Side-chain swaps in a nanobody directed at a chalcone isomerase domain protein

The target is a chalcone isomerase domain-containing protein from a Halieaceae bacterium, and the chain shown may represent one domain of it.

Target sequence: MKTQYILTFLWLLMATVALADSPPVAERGSGLSLSADVSPAEPDALQLAVEIWPLVGTARLKVLFWEVYDSQLFTPSGSWQGEAPYQLSLRYLRDIPASKLVEETDKAWRQQGRSHPKQNEWLEQLNAMWPDIARGDNLVFALNAKGQSAFWFNGRPIGGIEDRDFGALFGGIWLDQDSPRPELRKQLVGLN

Starting nanobody (VHH, 120 residues): EVQLLESGGGEVQPGGSLRLSCAASGFTFPVLFSSWYRQAPGKQREWVSEININGYTTYAESVKGRFTISRDNAKNTLYLQMSSLRAEDTAVYYCAKETLSPTLEFVKHWGQGTLVTVKP

Folding the sequences together gives this model.
């Protein structure tokens, strides 16, 4: 039994003012261009942004009466093969504080029945990494075939979590068959 | 070459209606995001409305219920139907579309704008 209208998928919206353009301070980006070139402070993960891939699907997240974001999935082939590599882009429709993004991540993993020894460590890392969201901001998560992942905020790399288990579990919130939002998943992977 | 050409602006009385058009060339609708923005004299450009590739829309609170964004893919044209116009709607209106860059940024391409004036 799915409790879609009560159990929140990831991004419950609260109307708050957010600093959308936080410096991507977590990158060791030493003075290199922060938007046009991949600065390899985390070499393999940050190199994930060197190609543009075709769109697989897009889906809008609604929670109760709030429209939260438009999501877009990109893969090298333009189809979902059930696995990495991929890029998942979230275009936010409302202001959301970073703490709420982290809270919803934790809630989504609990709804999926997932328990990983490093979950609390990862949530703390995400809270330090993610900026507050303003309407119109884009947060991109990329995962390569080796299980390495990273985040971009409005085209600026902002860091990643090195553990290979993180990428699979985080992306799985949208893309695994037990996603808390199966209708959103269907649209995102191109099934509808 | 990507080009966006707005038309349909003009003078209108309060409570009146106008339909803006944005003809696209160098690419084909639908795209991931297409938008209308406006800029009143002496003010920052502000977002008005957006339509995504699936046809889902969003609106600034100040225009919700009065403005409607739509897209005609066969005519390669984006529209903004404006009704119940008010003096504060006076602005240059711009359409935009977004292109994904190699750095995973959605970069805007702007039209040149069309002036809407709501007269007392």
């Amino acid at each position: 039994m799915k409790t879609q209208y009560i159990l929140t998928f990831l991004w419950l919206l609260m109307a708050t003012v957010a600093l959308a353009d936080s410096p991507p301070v977590a990158e060791r980006g030493s003075g290199l261009s922060l938007s046009a070139d991949v600065s390899p402070a985390e070499p393999d993960a940050l190199q994930l942004a060197v190609e543009i891939w075709p769109l697989v699907g897009t889906a809008r997240l609604k929670v109760l009466f709030w429209e939260v974001y438009d999501s877009q999935l990109f893969t090298p082939s333009g189809s979902w093969q059930g696995e990495a590599p991929y890029q998942l882009s979230l275009r936010y429709l409302r202001d959301i504080p970073a703490s709420k993004l982290v809270e919803e991540t934790d809630k989504a993993w609990r709804q999926q029945g997932r328990s990983h020894p490093k979950q609390n460590e990862w949530l703390e890392q995400l809270n330090a990494m993610w900026p507050d969201i303003a309407r119109g901001d884009n947060l991109v998560f990329a995962l390569n075939a080796k299980g390495q992942s990273a985040f971009w905020f409005n085209g600026r790399p902002i860091g990643g979590i090195e553990d290979r288990d993180f990428g699979a579990l985080f992306g799985g919130i949208w893309l695994d068959q037990d996603s808390p939002r199966p209708e959103l998943r269907k649209q995102l992977v191109g099934l509808n | 070459e990507v080009q966006l050409l707005e038309s349909g602006g003009g003078e209108v009385q309060p409570g009146g209606s106008l339909r803006l058009s944005c003809a696209a060339s160098g690419f084909t609708f639908p795209v991931l995001f297409s938008s209308w923005y406006r800029q009143a004299p002496g003010k920052q450009r502000e977002w008005v409305s957006e339509i995504n590739i699936n046809g889902y829309t969003t609106y600034a609170e100040s225009v919700k219920g009065r403005f409607t964004i739509s897209r005609d893919n066969a005519k390669n044209t984006l529209y903004l139907q404006m009704s119940s116009l008010r003096a504060e709607d006076t602005a240059v209106y711009y359409c935009a579309k977004e292109t994904l860059s190699p750095t995973l940024e959605f970069v805007k391409h702007w039209g040149q704008g069309t002036l809407v004036t709501v007269k007392p």

The site lies mostly on the target's β-strands, with contributions from helix and loop residues. It combines polar and charged side chains, including R60, D70, Q72 and R91, with nonpolar ones such as A49, L55, F74, V140 and W152. The nanobody engages it through all three complementarity-determining regions (CDRs) and framework residue W47. Numbering is sequential along each chain and follows no antibody scheme.

All structures and outcomes described here are computed predictions, with no experimental test behind them. Each trial makes swaps in the binder, starting from the best design so far, and the swaps are carried forward only if they improve on it.

1. L104→I alters a CDR3 leucine that rests against the target's A49, V140 and W152. The swap is predicted to destabilize the complex greatly. Isoleucine keeps target A49 and V140 and reaches Q87 but loses W152. The binder shifts, and its N52 no longer packs against target D70. Branching nearer the backbone probably fits this nonpolar patch less well, even at equal size.

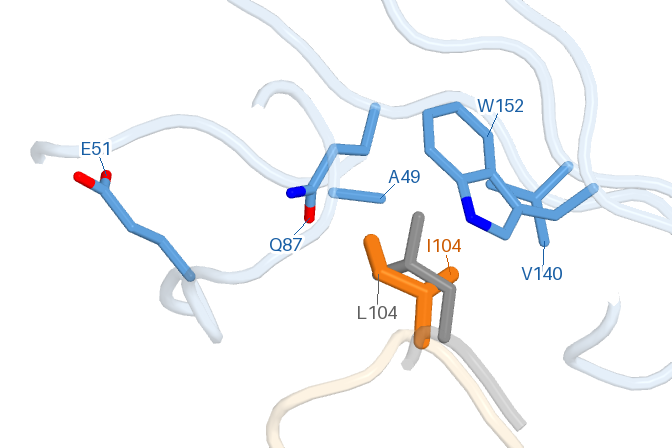
L104→I beside target A49, Q87, V140 and W152, with the old side chain gray, the new one orange and target residues blue. Here and below, any dashes link polar atoms that lie close in one sampled model; some don't hold up in repeat predictions, and the text doesn't count them.

2. F106→I replaces a CDR3 ring that lies against target S89 and N138. The predicted effect is strongly deleterious. The binder cannot be placed reliably, so its new contacts are unknown. A flat ring may cover this polar surface in a way that a compact, branched side chain cannot.

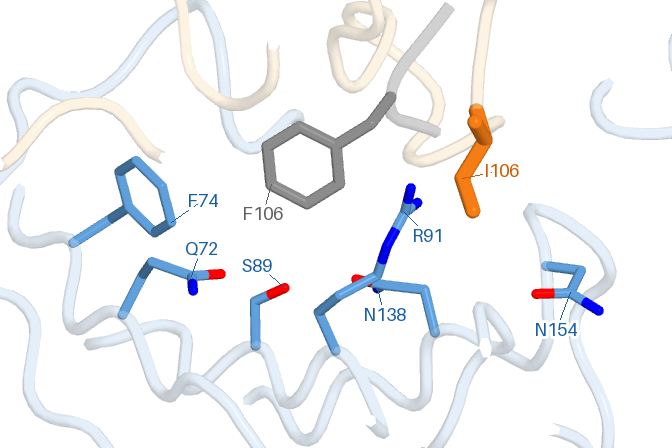
F106→I with target Q72, F74, S89, R91 and N138.

3. T58→F enlarges a binder CDR2 residue that touches target L93. A large loss of stability is predicted. The phenylalanine meets target R60 and K62 instead, and the binder moves. Although other contacts form, binder N52 loses its hydrogen bond to target D70, and binder W47 leaves target R135. The ring seems too bulky for the original arrangement.

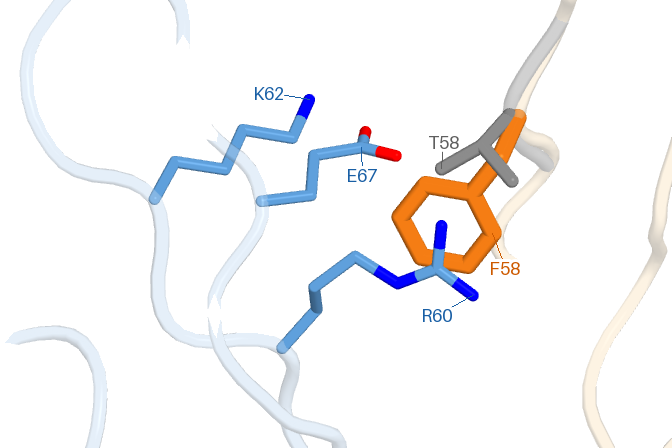
T58→F near target R60, K62 and E67, with the old binder laid onto the new pose.

4. N54→H + Y56→D changes CDR2, where N54 hydrogen-bonds to the backbone of target T58 and Y56 leans on target R60. The pair is predicted to be deleterious. Histidine preserves that bond and adds another to target T58, while the aspartate lands near target D70. Repulsion between the carboxylates may outweigh the added bond, though the swaps were not tried separately.

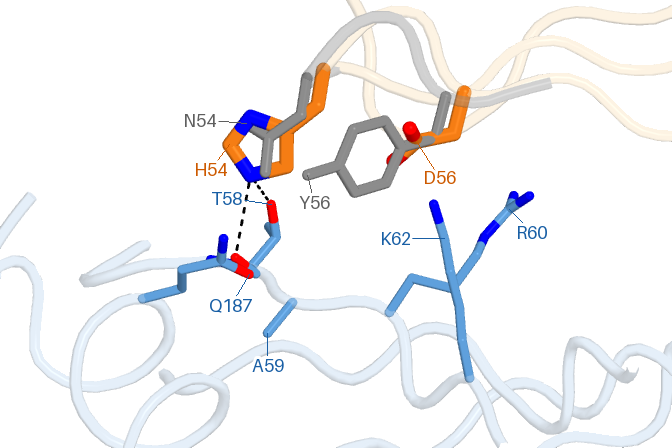
N54→H + Y56→D with target T58, A59, R60 and K62.

5. F33→Y adds a hydroxyl to the CDR1 ring that sits against target D70, Q72 and R91. The swap is predicted to be neutral and is not kept. Tyrosine hydrogen-bonds to target D70 and Q72 and still contacts R91. The new bonds may only repay the cost of stripping water from the polar groups.

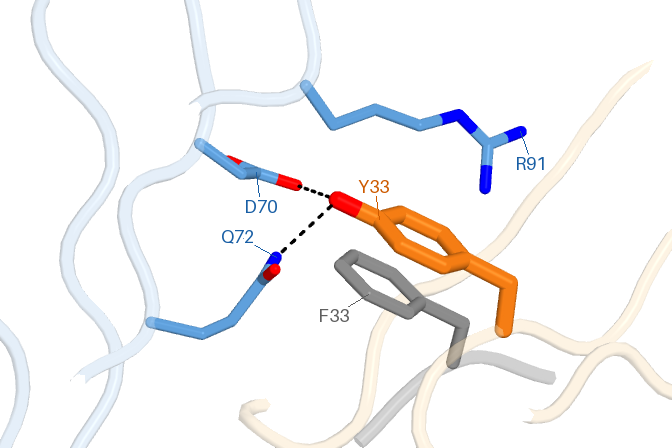
F33→Y among target D70, Q72 and R91.

6. F33→Y + E105→R combines the same ring swap with a charge reversal in CDR3, where E105 touches target N154 and G155. Predicted stability is essentially unchanged, and neither swap is retained. Tyrosine bonds as before, and arginine meets the same neighbors as glutamate. Charge at binder position 105 therefore appears to matter little in this setting.

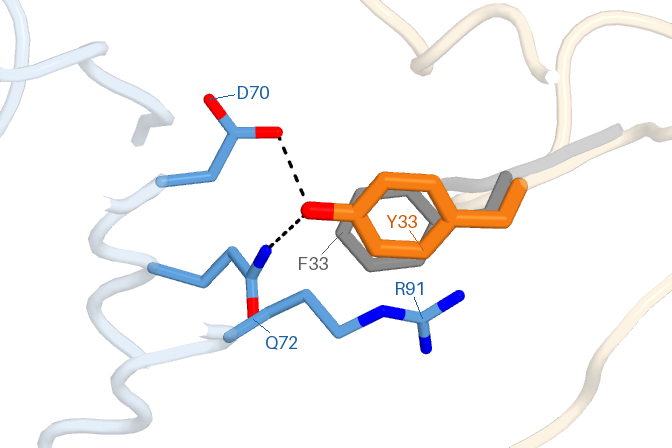
The F33→Y swap of this pair, with target D70, Q72 and R91.

7. F33→G removes the side chain that covers target D70, Q72 and R91. This is predicted to destabilize the complex severely, and no dependable binding geometry emerges. Glycine presumably leaves a gap at the interface and may also loosen CDR1.

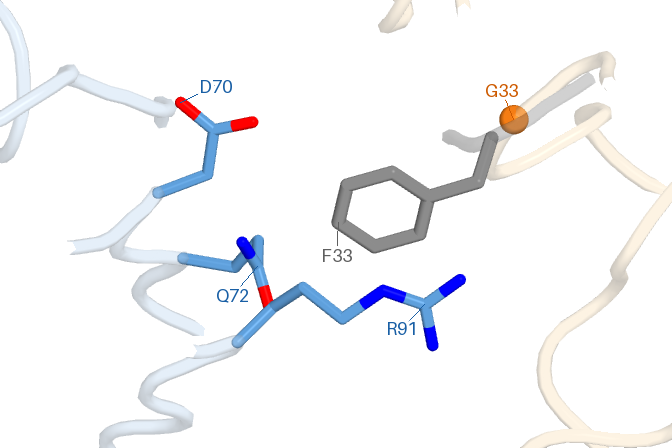
F33→G near target D70, Q72 and R91, with the variant laid onto the earlier pose.

8. F33→L puts an aliphatic side chain in place of the ring facing target D70, Q72 and R91. It is predicted to be highly deleterious, leaving the binder's position uncertain. Since tyrosine is tolerated and leucine is not, hydrophobicity alone seems insufficient. An aromatic face probably suits the planar arginine and amide groups here.

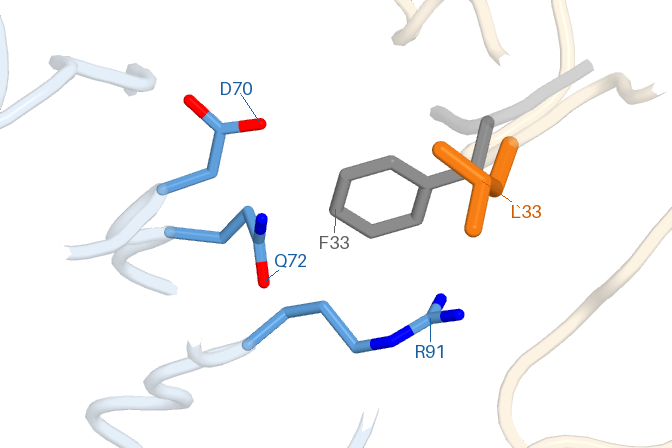
F33→L alongside target D70, Q72 and R91.

9. I53→Q + F106→S makes two nonpolar residues polar: I53 in CDR2 contacts target L55 and T58, and F106 contacts target S89 and N138. Together they are predicted to cause a large destabilization. No trustworthy contacts can be assigned. Lost nonpolar packing is a likely cause, consistent with trial 2, but each swap's share is unknown.

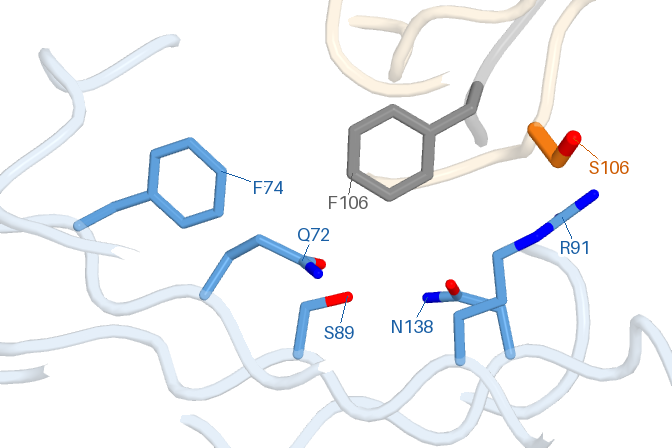
The F106→S swap of this pair, with target F74, S89, R91 and N138.

10. N54→R + E98→Q replaces the asparagine bonded to the backbone of target T58 and the CDR3 glutamate that forms a salt bridge with target R91. The combination is predicted to be strongly deleterious, and the binder finds no well-defined position. Glutamine cannot maintain the ion pair, and arginine may crowd the target strand. Either could account for the result.

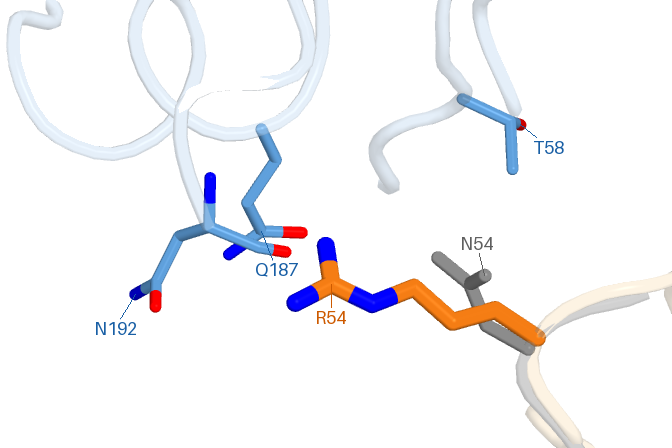
N54→R near target T58, Q187 and N192, with the variant superimposed on the earlier pose.

11. T103→N changes a CDR3 residue that only grazes target A49, W152 and G155. The swap is predicted to stabilize the complex and becomes part of the best design so far. Asparagine brushes the same residues just as lightly, so the contacts do not explain the gain. An effect on loop conformation is possible.

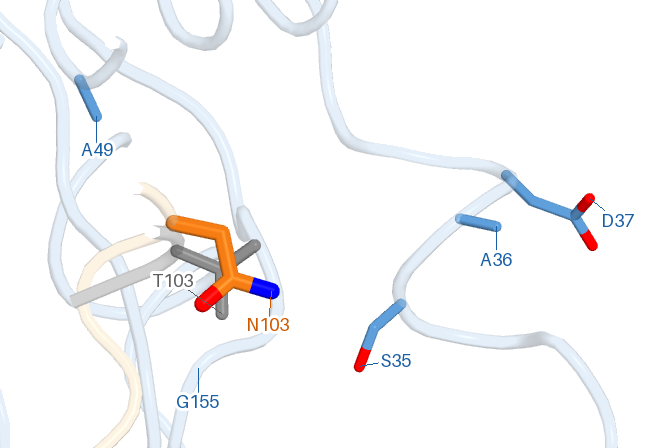
T103→N with target S35, A36, D37, A49 and G155.

12. Y56→R introduces a positive charge where the CDR2 tyrosine rests on target R60. The complex is predicted to be much less stable, and its geometry is unresolved. Repulsion from target R60, and perhaps K62, is a plausible reason.

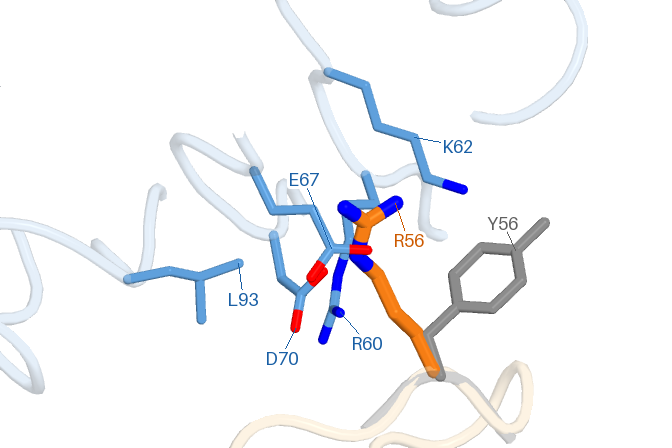
Y56→R near target R60, K62, E67 and D70, with the variant overlaid on the earlier pose.

13. F106→R exchanges the ring on target S89 and N138 for a long, charged side chain. A severely deleterious effect is predicted, with no reliable placement of the binder. Nearby target R91 may repel the arginine, but loss of the ring is the explanation common to every swap at this position.

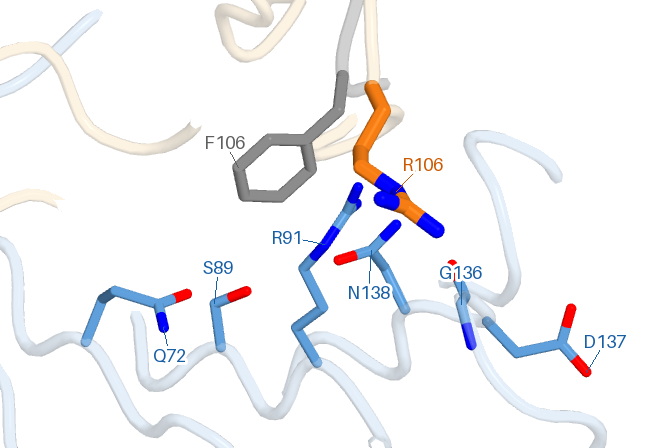
F106→R near target Q72, S89, R91 and N138, with the variant laid onto the earlier pose.

14. F33→E + I53→Y replaces the ring against target D70, Q72 and R91 and the isoleucine against target L55 and T58. These swaps are predicted to destabilize the complex greatly. The modelled structure is too uncertain to show new contacts. Losing the ring could suffice, judging from trials 7 and 8, so little can be inferred about the tyrosine.

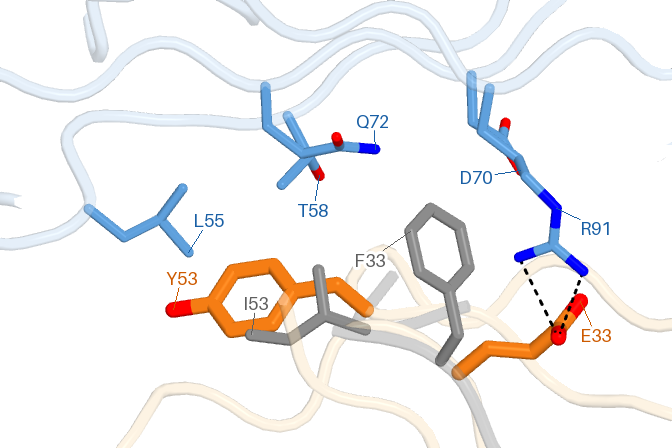
F33→E + I53→Y with target L55, T58, D70, Q72 and R91.

15. Y56→G + E105→R removes the ring resting on target R60 and reverses the charge beside target G155. The pair is predicted to be beneficial, and both swaps join T103→N in the best design so far. Glycine scarcely reaches target R60, while arginine stays against target G155. Binder N103 gains a backbone-to-backbone hydrogen bond with target A49, and binder F33 loses its packing against target D70. Glycine may let CDR2 settle differently without introducing a charge, as aspartate and arginine do. E105→R made little difference in trial 6, but neither swap is isolated in this background.

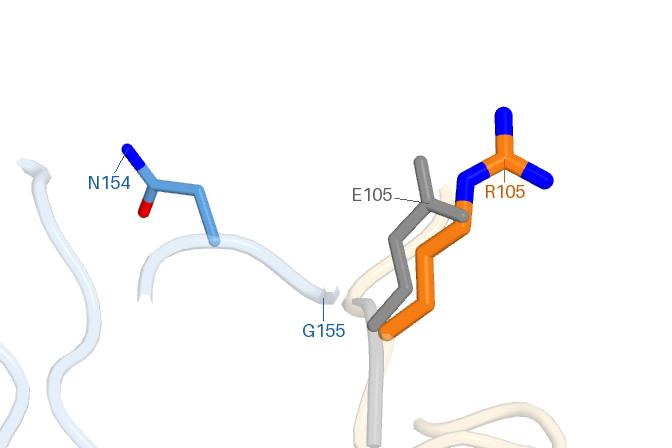
The E105→R swap of this pair, beside target N154 and G155.

16. S101→R + N103→D places charges in CDR3, where S101 lightly touches target I52 and N103 shares a backbone hydrogen bond with target A49. The predicted destabilization is large, and neither swap is kept. Arginine finds no lasting partner, and aspartate only skims target A49 and W152, without the backbone bond. Binder P102 now meets target E51, and binder F33 regains target D70. The charges may rearrange the loop unfavorably, though their effects cannot be separated.

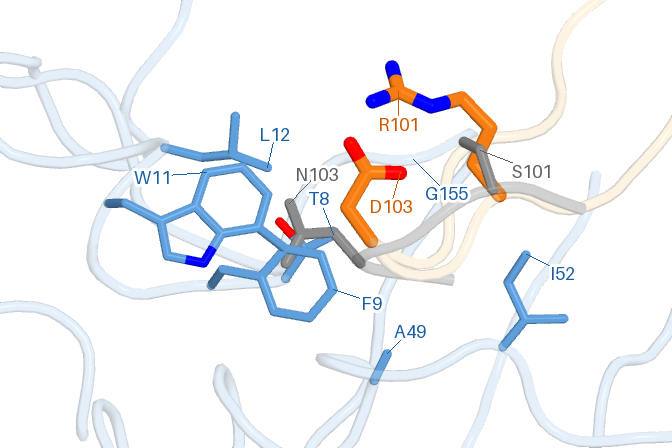
S101→R + N103→D with target residues including A49, I52 and G155.

The best design overall comes from trial 15 and carries Y56→G + T103→N + E105→R. Its complex is predicted to be far more stable than that of the starting nanobody, and its interface is modelled with confidence.

Final sequence: EVQLLESGGGEVQPGGSLRLSCAASGFTFPVLFSSWYRQAPGKQREWVSEININGGTTYAESVKGRFTISRDNAKNTLYLQMSSLRAEDTAVYYCAKETLSPNLRFVKHWGQGTLVTVKP

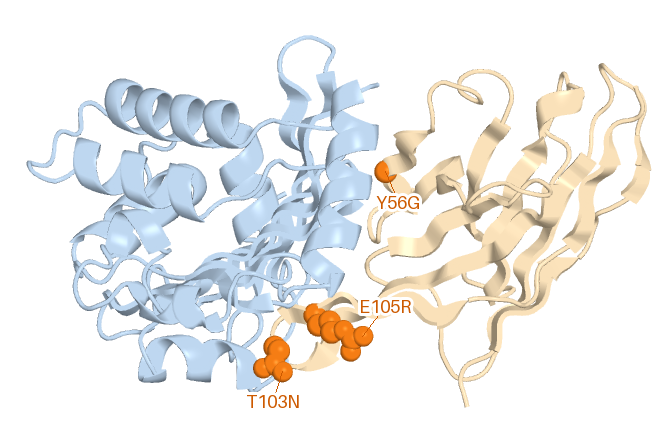
The final complex, with the target pale blue, the binder pale orange and the changes Y56→G + T103→N + E105→R as orange spheres.

Against this target, the predictions favor aromatic rings over the polar strand surface: phenylalanine or tyrosine at binder position 33, facing target Q72 and R91, and phenylalanine at binder position 106, on target N138. They prefer leucine to isoleucine at binder position 104, against target A49, V140 and W152, and threonine to a bulky ring at binder position 58.

The best design also keeps salt bridges from binder E50 and E98 to target R91, and hydrogen bonds from binder N52, N54 and T57 to target D70, T58 and R60, respectively. Binder L32 and L100 cover target F74, and binder I53 covers target L55. None of these binder residues was varied alone, so their individual importance is uncertain.

The predicted gains come from positions with modest contact: asparagine at binder position 103, and glycine at 56 together with arginine at 105. The predictions argue against nonaromatic residues at binder positions 33 and 106, and against arginine at 56, next to target R60. On the evidence of paired swaps only, they also disfavor aspartate at 56, near target D70, and arginine at 101 combined with aspartate at 103.